# A minibinder against a Nocardiopsis IS5 family transposase

A tryptophan in a helix is the landmark of this site on an IS5 family transposase from Nocardiopsis, shown here as what may be a single domain. Charged residues flank it, and a stretch of leucines and aromatic rings lies nearby. The binder is a helical miniprotein of 71 residues. All structures and binding outcomes here are computed, and none comes from an experiment.

Target sequence: MRETTVLLAEQAPTLEQGLCRARRKGWEYVIVDVTLISCDRVAADCPFYSGKHKKHGMNVQVVAAPDGEPLWTSWSLLGSVHDTRAARVWKIAERIKAPGLLGLGDKGYVGLSEVVFCPFKGRGKPQWKKDVNSEHAQLRSPRERAFAQIKNWDVLRRLRCCPHRVGEITRAVLVLQLREAG

Starting binder sequence: MPRKFRFKRRHALLFIRLVIKARRAYANGGSSVEEARRLFRRLMRKYGFSEEEAEEMEAAFEELLKEFEAQ

The two are predicted to dock like this:
């Protein structure tokens, strides 16, 4: 028996297809981030707990366009997986580098790759670093729309299935979201 | 009264590209650091930054290079 969700998830763009779309639109960067898909309906369990989000769930990497369009979502990993480790599993940095794009990531991605810029860290930063951090945050702000659009689908808000299907369902939602946005 | 330079969105993206090039140059043993400086100067001229703006951006860029060298 074939599930409609599996068929939709198979239609989800590959990261390369999403990055190609970004290049065609003339964009020079993409936003790299993670979202946690809550799975509280499965018993609380240390492997699903995300220390960063202080919730249980599945880690899903998201690549968004500068205008906030979600370009690609990864399959899921346990919520306990750190952002940089998860990004390495999916080889996100190498795949962004190949078409000549830059990545903008949050502090959780520090050390991932030379092509993924993260905010300057440290106390007592000079004003120019604070200014760069401020603009970096503004350049990344559209990702909030991408997360909201994906998470507003009822299937993700009321997830009742096994956590291992979160990646499949999220990718199916991406297909539906992209078709509605046009 | 001196004008305080502030990075605007287009300036920040340009600077982020330069940071990435500098980071790569130092990761490769520093052989491309002067190339990163030449790129910086070329982009300052291309985008028409005032001399004051270019000086402030250059000071920030050189401070960053020193941090990479000290790693």
């Amino acid at each position: 028996m074939r599930e409609t969700t599996v068929l939709l998830a198979e239609q989800a763009p590959t990261l390369e297809q999403g990055l190609c779309r970004a290049r065609r639109k003339g964009w020079e960067y993409v936003i790299v981030d993670v979202t946690l898909i809550s799975c509280d309906r499965v018993a609380a369990d240390c492997p699903f707990y995300s220390g960063k989000h202080k919730k249980h769930g599945m880690n899903v990497q998201v690549v968004a366009a500068p205008d906030g369009e979600p370009l690609w979502t990864s399959w899921s990993l346990l919520g306990s997986v750190h952002d940089t480790r998860a990004a390495r599993v999916w080889k996100i940095a190498e795949r962004i580098k190949a078409p000549g794009l830059l990545g903008l990531g949050d502090k959780g991605y520090v050390g991932l790759s030379e092509v993924v810029f993260c905010p300057f860290k440290g106390r007592g930063k000079p004003q120019w670093k604070k200014d760069v951090n401020s603009e970096h945050a503004q350049l990344r702000s559209p990702r909030e729309r991408a997360f909201a659009q994906i998470k507003n689908w009822d299937v993700l808000r009321r997830l009742r299935c096994c956590p291992h299907r979160v990646g499949e369902i999220t990718r199916a939602v991406l297909v539906l979201q992209l078709r509605e946005a046009g | 009264m001196p004008r305080k330079f502030r990075f605007k969105r287009r300036h920040a993206l340009l600077f982020i590209r330069l940071v990435i090039k500098a980071r790569r140059a130092y990761a490769n043993g520093g052989s491309s650091v002067e190339e990163a400086r030449r790129l910086f100067r070329r982009l300052m001229r291309k985008y028409g930054f005032s001399e004051e703006e270019a000086e402030e951006m250059e000071a920030a860029f050189e401070e960053l290079l020193k941090e990479f060298e000290a790693q």

The binder's helix 1 lies across the target's Tyr29, Leu102, Leu104 and Phe117, while its N-terminal loop and helix 3 meet the helix bearing Trp128. Every replacement is made in the binder, and each variant is compared with the baseline, the best design up to that point.

## The center and rim of the site

Does I16R push the predicted affinity up or down? Down. Ile16, in helix 1, rests against the target's Leu104 and Phe117, and with arginine there the complex cannot be modelled with confidence. A long, charged side chain probably suits this greasy surface poorly, since it would give up water without finding an opposite charge.

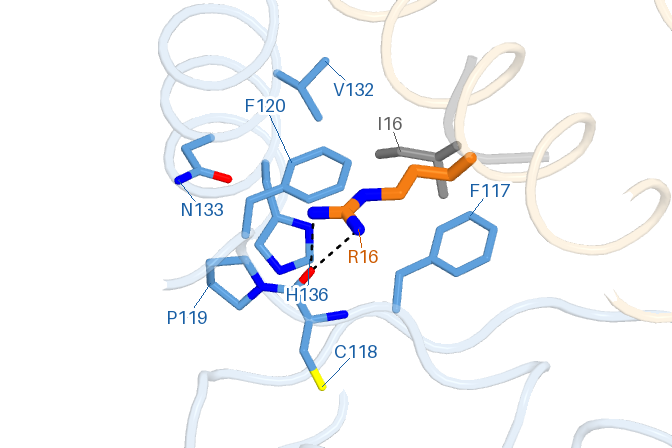
I16R near the target's Phe117, Phe120, Val132 and His136, with the old side chain in gray, the new one in orange and target residues in blue. Only one of the repeated predictions is pictured each time, with dashes for its possible hydrogen bonds; some don't hold up in repeat predictions, and the text doesn't count them.

Is the K4H variant predicted to be a weaker or stronger partner for the target? Apparently neither. Lys4, in the N-terminal loop, only grazes the target's Gln127, and histidine does the same. So marginal a contact seems to have little to gain or lose, and the baseline keeps its lysine.

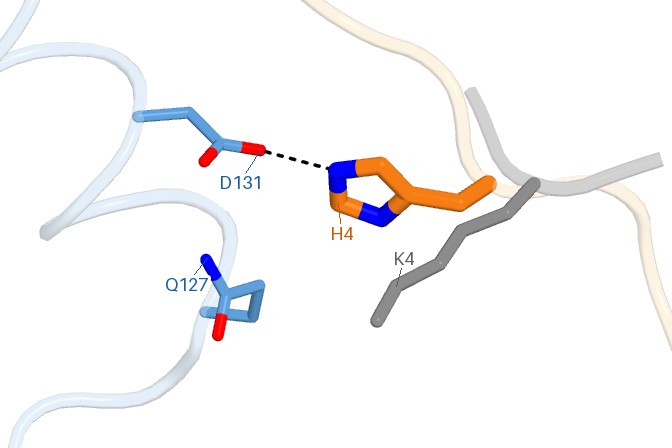
K4H beside the target's Gln127 and Asp131.

Would you class the E67W variant as affinity-enhancing, affinity-reducing or neutral? Affinity-reducing, by prediction. Glu67, in helix 3, forms a salt bridge with the target's Lys129. Tryptophan removes the negative charge and adds a bulky ring, and no reliable binding mode emerges. Either change could be responsible.

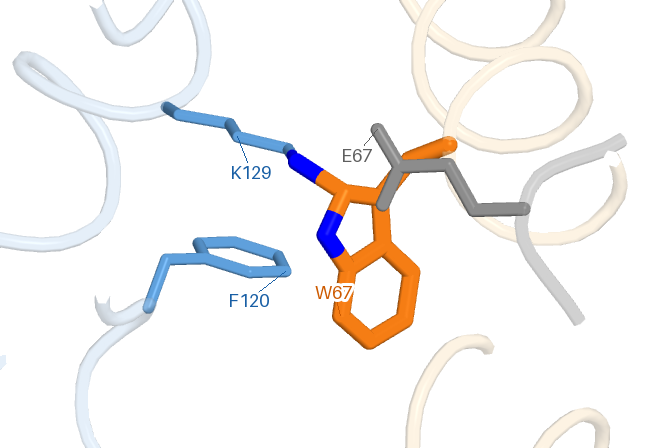
E67W with the target's Phe120 and Lys129.

## Around Trp128 and Val132

Does F7L make this a weaker binder in the model? Yes, weaker. Phe7 reaches from the loop to lie against the target's Trp128, Asp131 and Val132. Leucine is also hydrophobic, yet it leaves the binder's placement uncertain. This suggests that the size or flat shape of the ring matters as well as its greasiness.

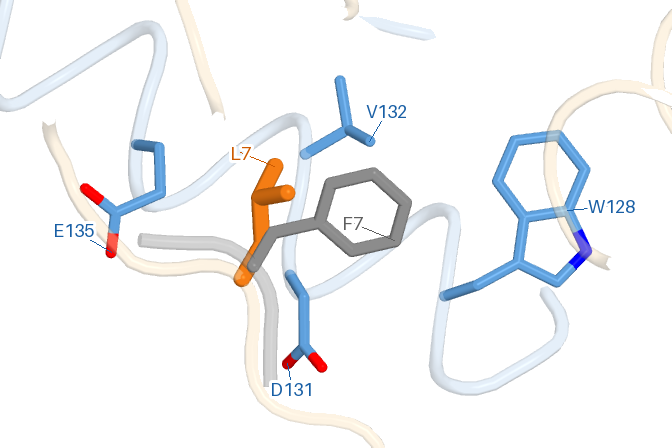
F7L among the target's Trp128, Asp131, Val132 and Glu135.

Weaker or stronger: the binder with A60Q? Weaker, the prediction says. Ala60, in helix 3, sets its methyl group against the target's Trp128. Glutamine brings a polar amide to that nonpolar contact, which may be why the variant finds no convincing fit.

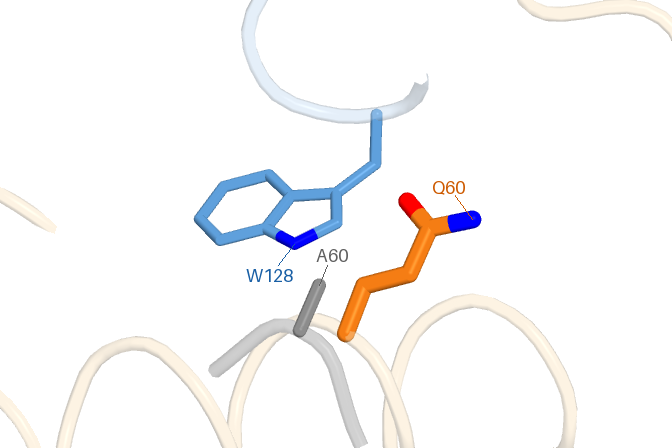
A60Q next to the target's Trp128.

Which way does F7N move the computed affinity? Down. Asparagine is small and polar, a poor substitute for the ring that covers the target's Trp128, Asp131 and Val132, and the resulting complex is doubtful. As with leucine, the loss of a broad aromatic surface is a plausible cause.

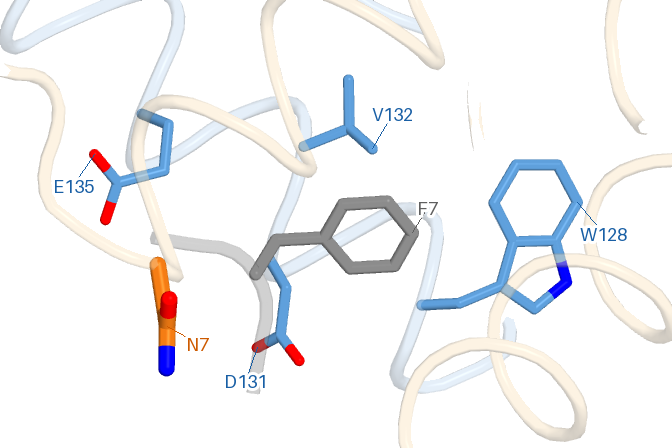
F7N laid onto the earlier design's pose, with the target's Trp128, Asp131, Val132 and Glu135.

## The start of helix 1, at Glu135 and Leu139

Should we expect the A12H variant to be a weaker or stronger partner? Weaker, it appears. Ala12 sits close against the target's Glu135. Histidine could in principle hydrogen bond to a glutamate, but the model offers no trustworthy arrangement for it. There is probably too little room for a ring where the two helices meet.

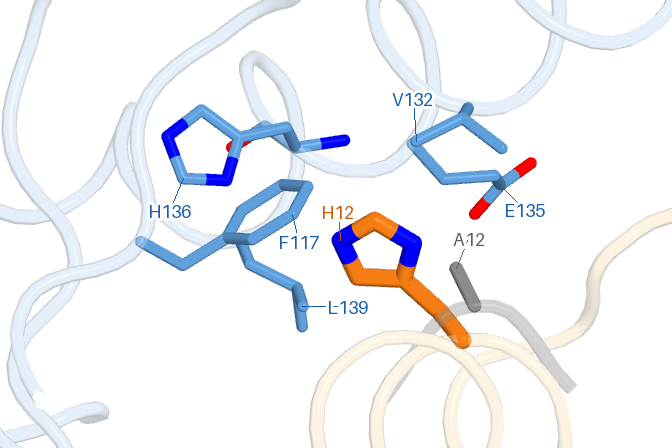
A12H with the target's Phe117, Val132, Glu135, His136 and Leu139.

Is R9V predicted to enhance affinity, reduce it or leave it alone? To reduce it. Arg9 leans on the target's Leu139, a reminder that arginine has a hydrocarbon stem as well as a charge. With valine, the docking becomes unreliable. This short, branched residue may lack the reach, and it is also less comfortable in a helix.

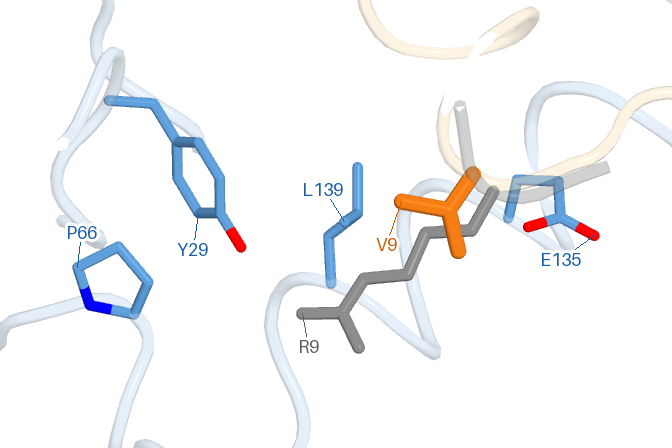
R9V near the target's Tyr29, Pro66, Glu135 and Leu139.

Does R9W weaken the predicted binding? Yes. Tryptophan has ample surface to offer the target's Leu139, but it too yields no dependable complex, so size alone is not what this position needs. Both replacements give up arginine's flexibility and its positive charge near the target's Glu135, and either could matter.

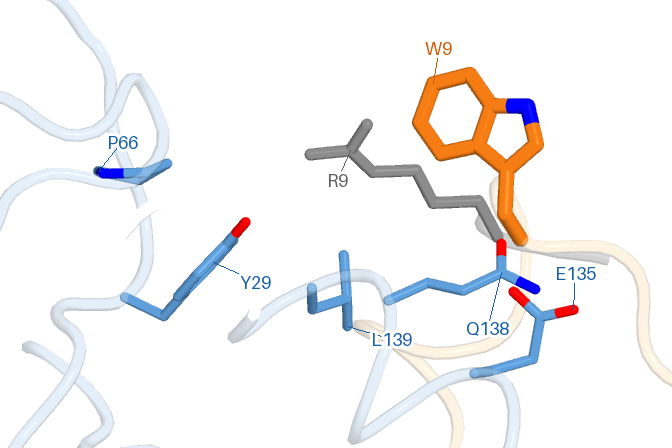
R9W near the target's Tyr29, Glu135, Gln138 and Leu139.

## Lys129 and the aromatic residues

Is the binder with E67T weaker or stronger in the model? Weaker. Threonine is short and neutral, so it cannot keep the salt bridge from Glu67 to the target's Lys129, and the binding mode is left unresolved. Because a large and a small replacement both fare worse, the missing charge is the simplest shared explanation.

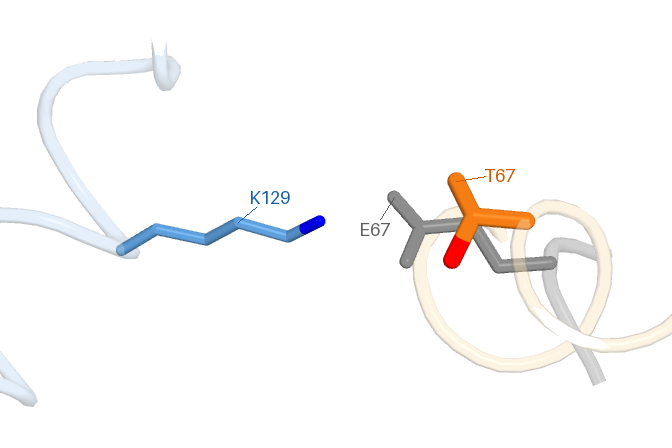
E67T laid onto the earlier design's pose, with the target's Lys129.

Would you expect A60D to raise or lower affinity? It is predicted to lower it. Aspartate puts a carboxylate where alanine meets the target's Trp128, and the model cannot settle on a placement. Shielding a charge from water against an aromatic ring is costly, which fits the result with glutamine.

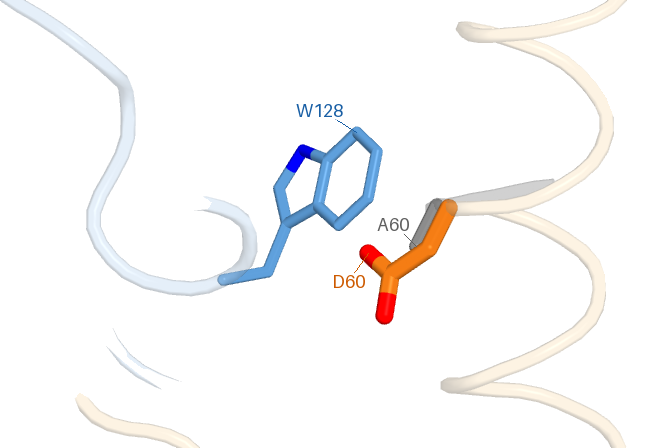
A60D next to the target's Trp128.

Does the V19N variant make a weaker or stronger partner? Weaker, according to the prediction. Val19, in helix 1, touches the target's Phe117, as Ile16 does one turn earlier. Asparagine is similar in size but polar, and no credible complex results. The Phe117 surface seems to call for hydrocarbon at both positions.

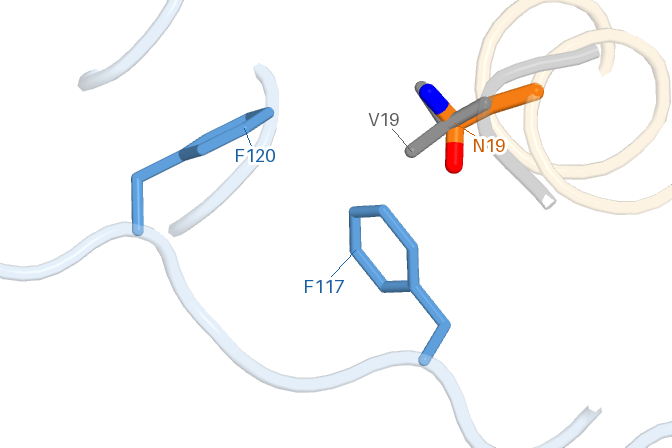
V19N with the target's Phe117 and Phe120.

How would you classify A60G: enhancing, reducing or neutral? Affinity-reducing, as modelled. Glycine removes the methyl group that meets the target's Trp128, and the binder's position again becomes uncertain. It may also loosen helix 3. Taken with glutamine and aspartate, this suggests that position 60 needs to present some nonpolar surface.

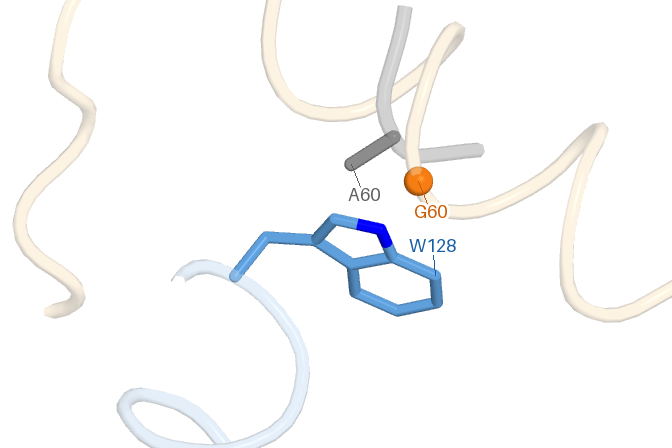
A60G next to the target's Trp128.

## The edge at Lys97 and Glu114

Does R24Q make this a weaker binder of the target? No, it is predicted to be a stronger one. Arg24, in helix 1, forms a salt bridge with the target's Glu114 but also lies close to the like-charged Lys97. Neutral glutamine gives up the bridge, escapes the repulsion and still rests against Glu114. The repulsion apparently costs more than the bridge returns, so a charge pair should be judged together with its neighbors. R24Q enters the baseline.

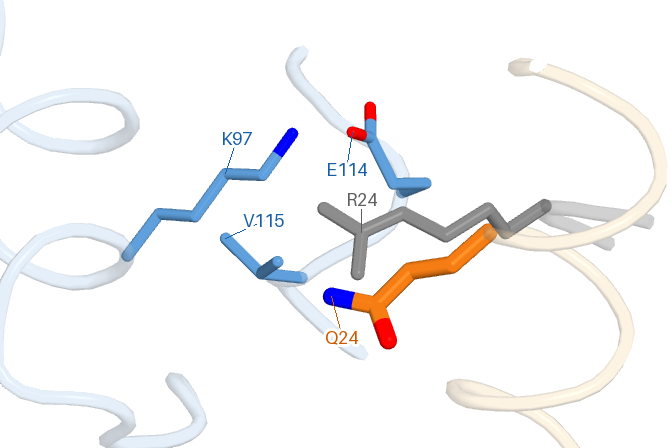
R24Q with the target's Lys97, Glu114 and Val115.

## The loop and helix 3 along the Trp128 helix

Weaker or stronger: the new baseline with K8G? Stronger, in the computed comparison. Lys8, in the loop just before helix 1, only brushes the target's Glu135, as does the glycine replacing it. The changes lie elsewhere. Phe7 trades its contact with the target's Trp128 for one with Glu135, and Val19 gains Phe120 while the binder's Leu64 loses it. Glu63 also stops lying against Trp128, though it keeps its hydrogen bond.

Glycine allows backbone angles that other residues resist, so it may let the loop settle differently, but these mixed shifts do not clearly explain the gain. The baseline now carries R24Q+K8G.

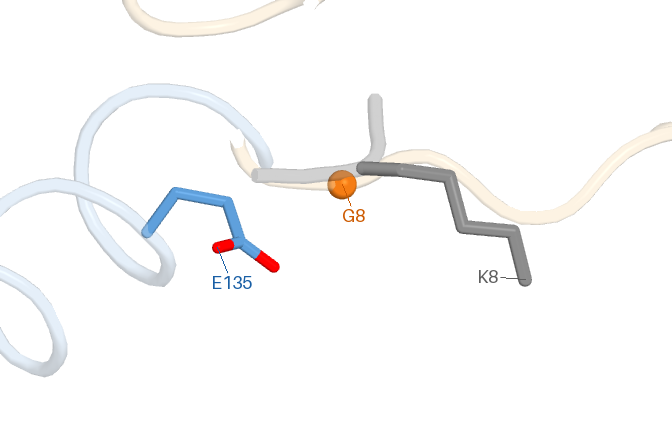
K8G beside the target's Glu135.

Does R3K send the predicted affinity up or down? Down. In this baseline, Arg3 in the loop forms a salt bridge with the target's Asp131, whereas lysine makes no lasting contact with the target. Glu63 returns to lie against Trp128, but Phe7 loses Glu135, Val19 loses Phe120 and Ile20 loses Glu114. Charge alone is evidently insufficient. Arginine's longer reach and forked tip probably hold the carboxylate better, so Arg3 stays.

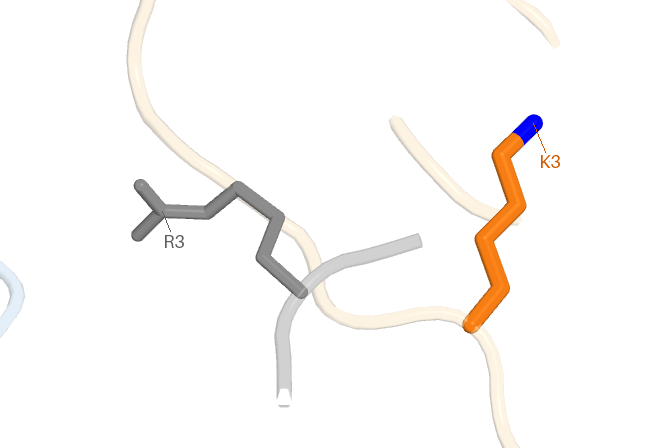
R3K, with the old binder laid onto the new pose and no target residue close enough to be drawn.

Is the A60I variant modelled as a weaker or stronger partner? Stronger, it appears. Isoleucine keeps alanine's contact with the target's Trp128 and offers it more hydrocarbon. Elsewhere, Ile16 gains the target's Val132 and the binder's Tyr47 forms a hydrogen bond to Glu28, while Phe15 leaves Trp128 and Val132.

A preference for nonpolar surface would account for all four replacements at position 60, although the other three were made on the starting design. The shifted contacts may contribute too. The baseline becomes R24Q+K8G+A60I.

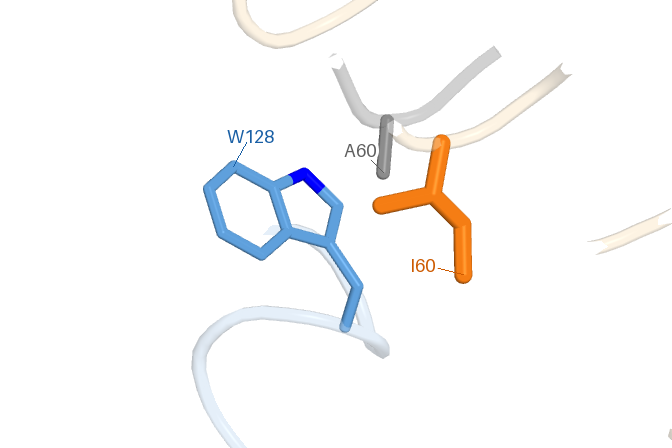
A60I next to the target's Trp128.

Is F7V affinity-enhancing, affinity-reducing or neutral? Strongly affinity-reducing, by prediction. Phe7 here lies against the target's Asp131, Val132 and Glu135. Valine keeps the first two, exchanges Glu135 for Trp128 and adds a backbone hydrogen bond to Asp131. However, the Arg3 salt bridge to Asp131 disappears, as do the backbone hydrogen bond between Arg9 and Glu135 and the contact of Ile16 with Val132.

The smaller side chain seems to draw the loop into a position that costs its neighbors their contacts. As with leucine and asparagine, the ring appears hard to replace, and Phe7 is retained.

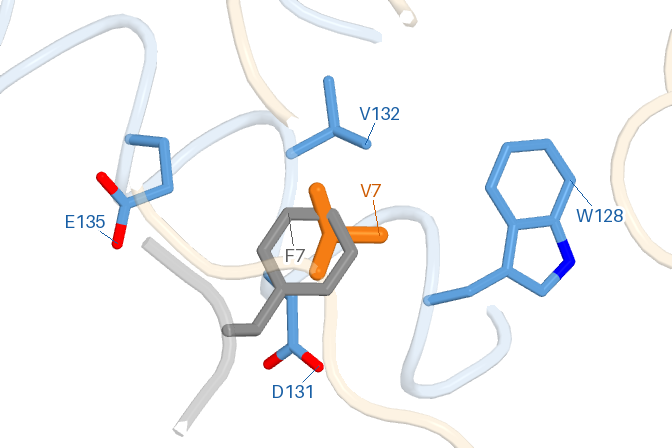
F7V among the target's Trp128, Asp131, Val132 and Glu135.

## What the target wants from a binder

The best design overall is R24Q+K8G+A60I. It is predicted to bind far better than the starting design, and its interface is modelled with confidence.

Final binder sequence: MPRKFRFGRRHALLFIRLVIKARQAYANGGSSVEEARRLFRRLMRKYGFSEEEAEEMEAIFEELLKEFEAQ

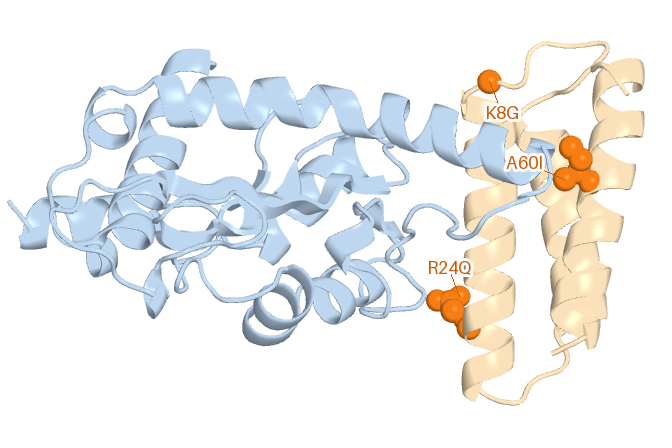
The whole final complex, with the target in pale blue, the binder in pale orange and the side chains that differ from the start as orange spheres.

The predictions favor a nonpolar face on helix 1. The binder's Ile16 meets the target's Leu104, Phe117 and Val132, and Val19 meets Phe117 and Phe120. Leu13 and Ile20, neither of them varied, extend this face to the target's Tyr29 and Leu102. Position 12 does better with alanine than with histidine against Glu135. In helix 3, isoleucine at position 60 is favored against the target's Trp128, which the binder's Glu63 and Leu64 also contact.

In and beside the loop, the predictions favor phenylalanine at 7, glycine at 8 and arginine at 9, while position 4 tolerates histidine. Charges are favored where they have a clear partner, as with Arg3 at the target's Asp131 and Glu67 at Lys129. The binder's Lys46 and Tyr47 add untested polar contacts with Glu28. Position 24, near both Lys97 and Glu114, does better with neutral glutamine.

The changes to avoid, on these predictions, are polar or charged residues at 16, 19 and 60, glycine at 60, smaller residues at 7, and valine or tryptophan at 9. They also argue against removing the acid at 67, swapping Arg3 for lysine, or placing a positive charge beside the target's Lys97.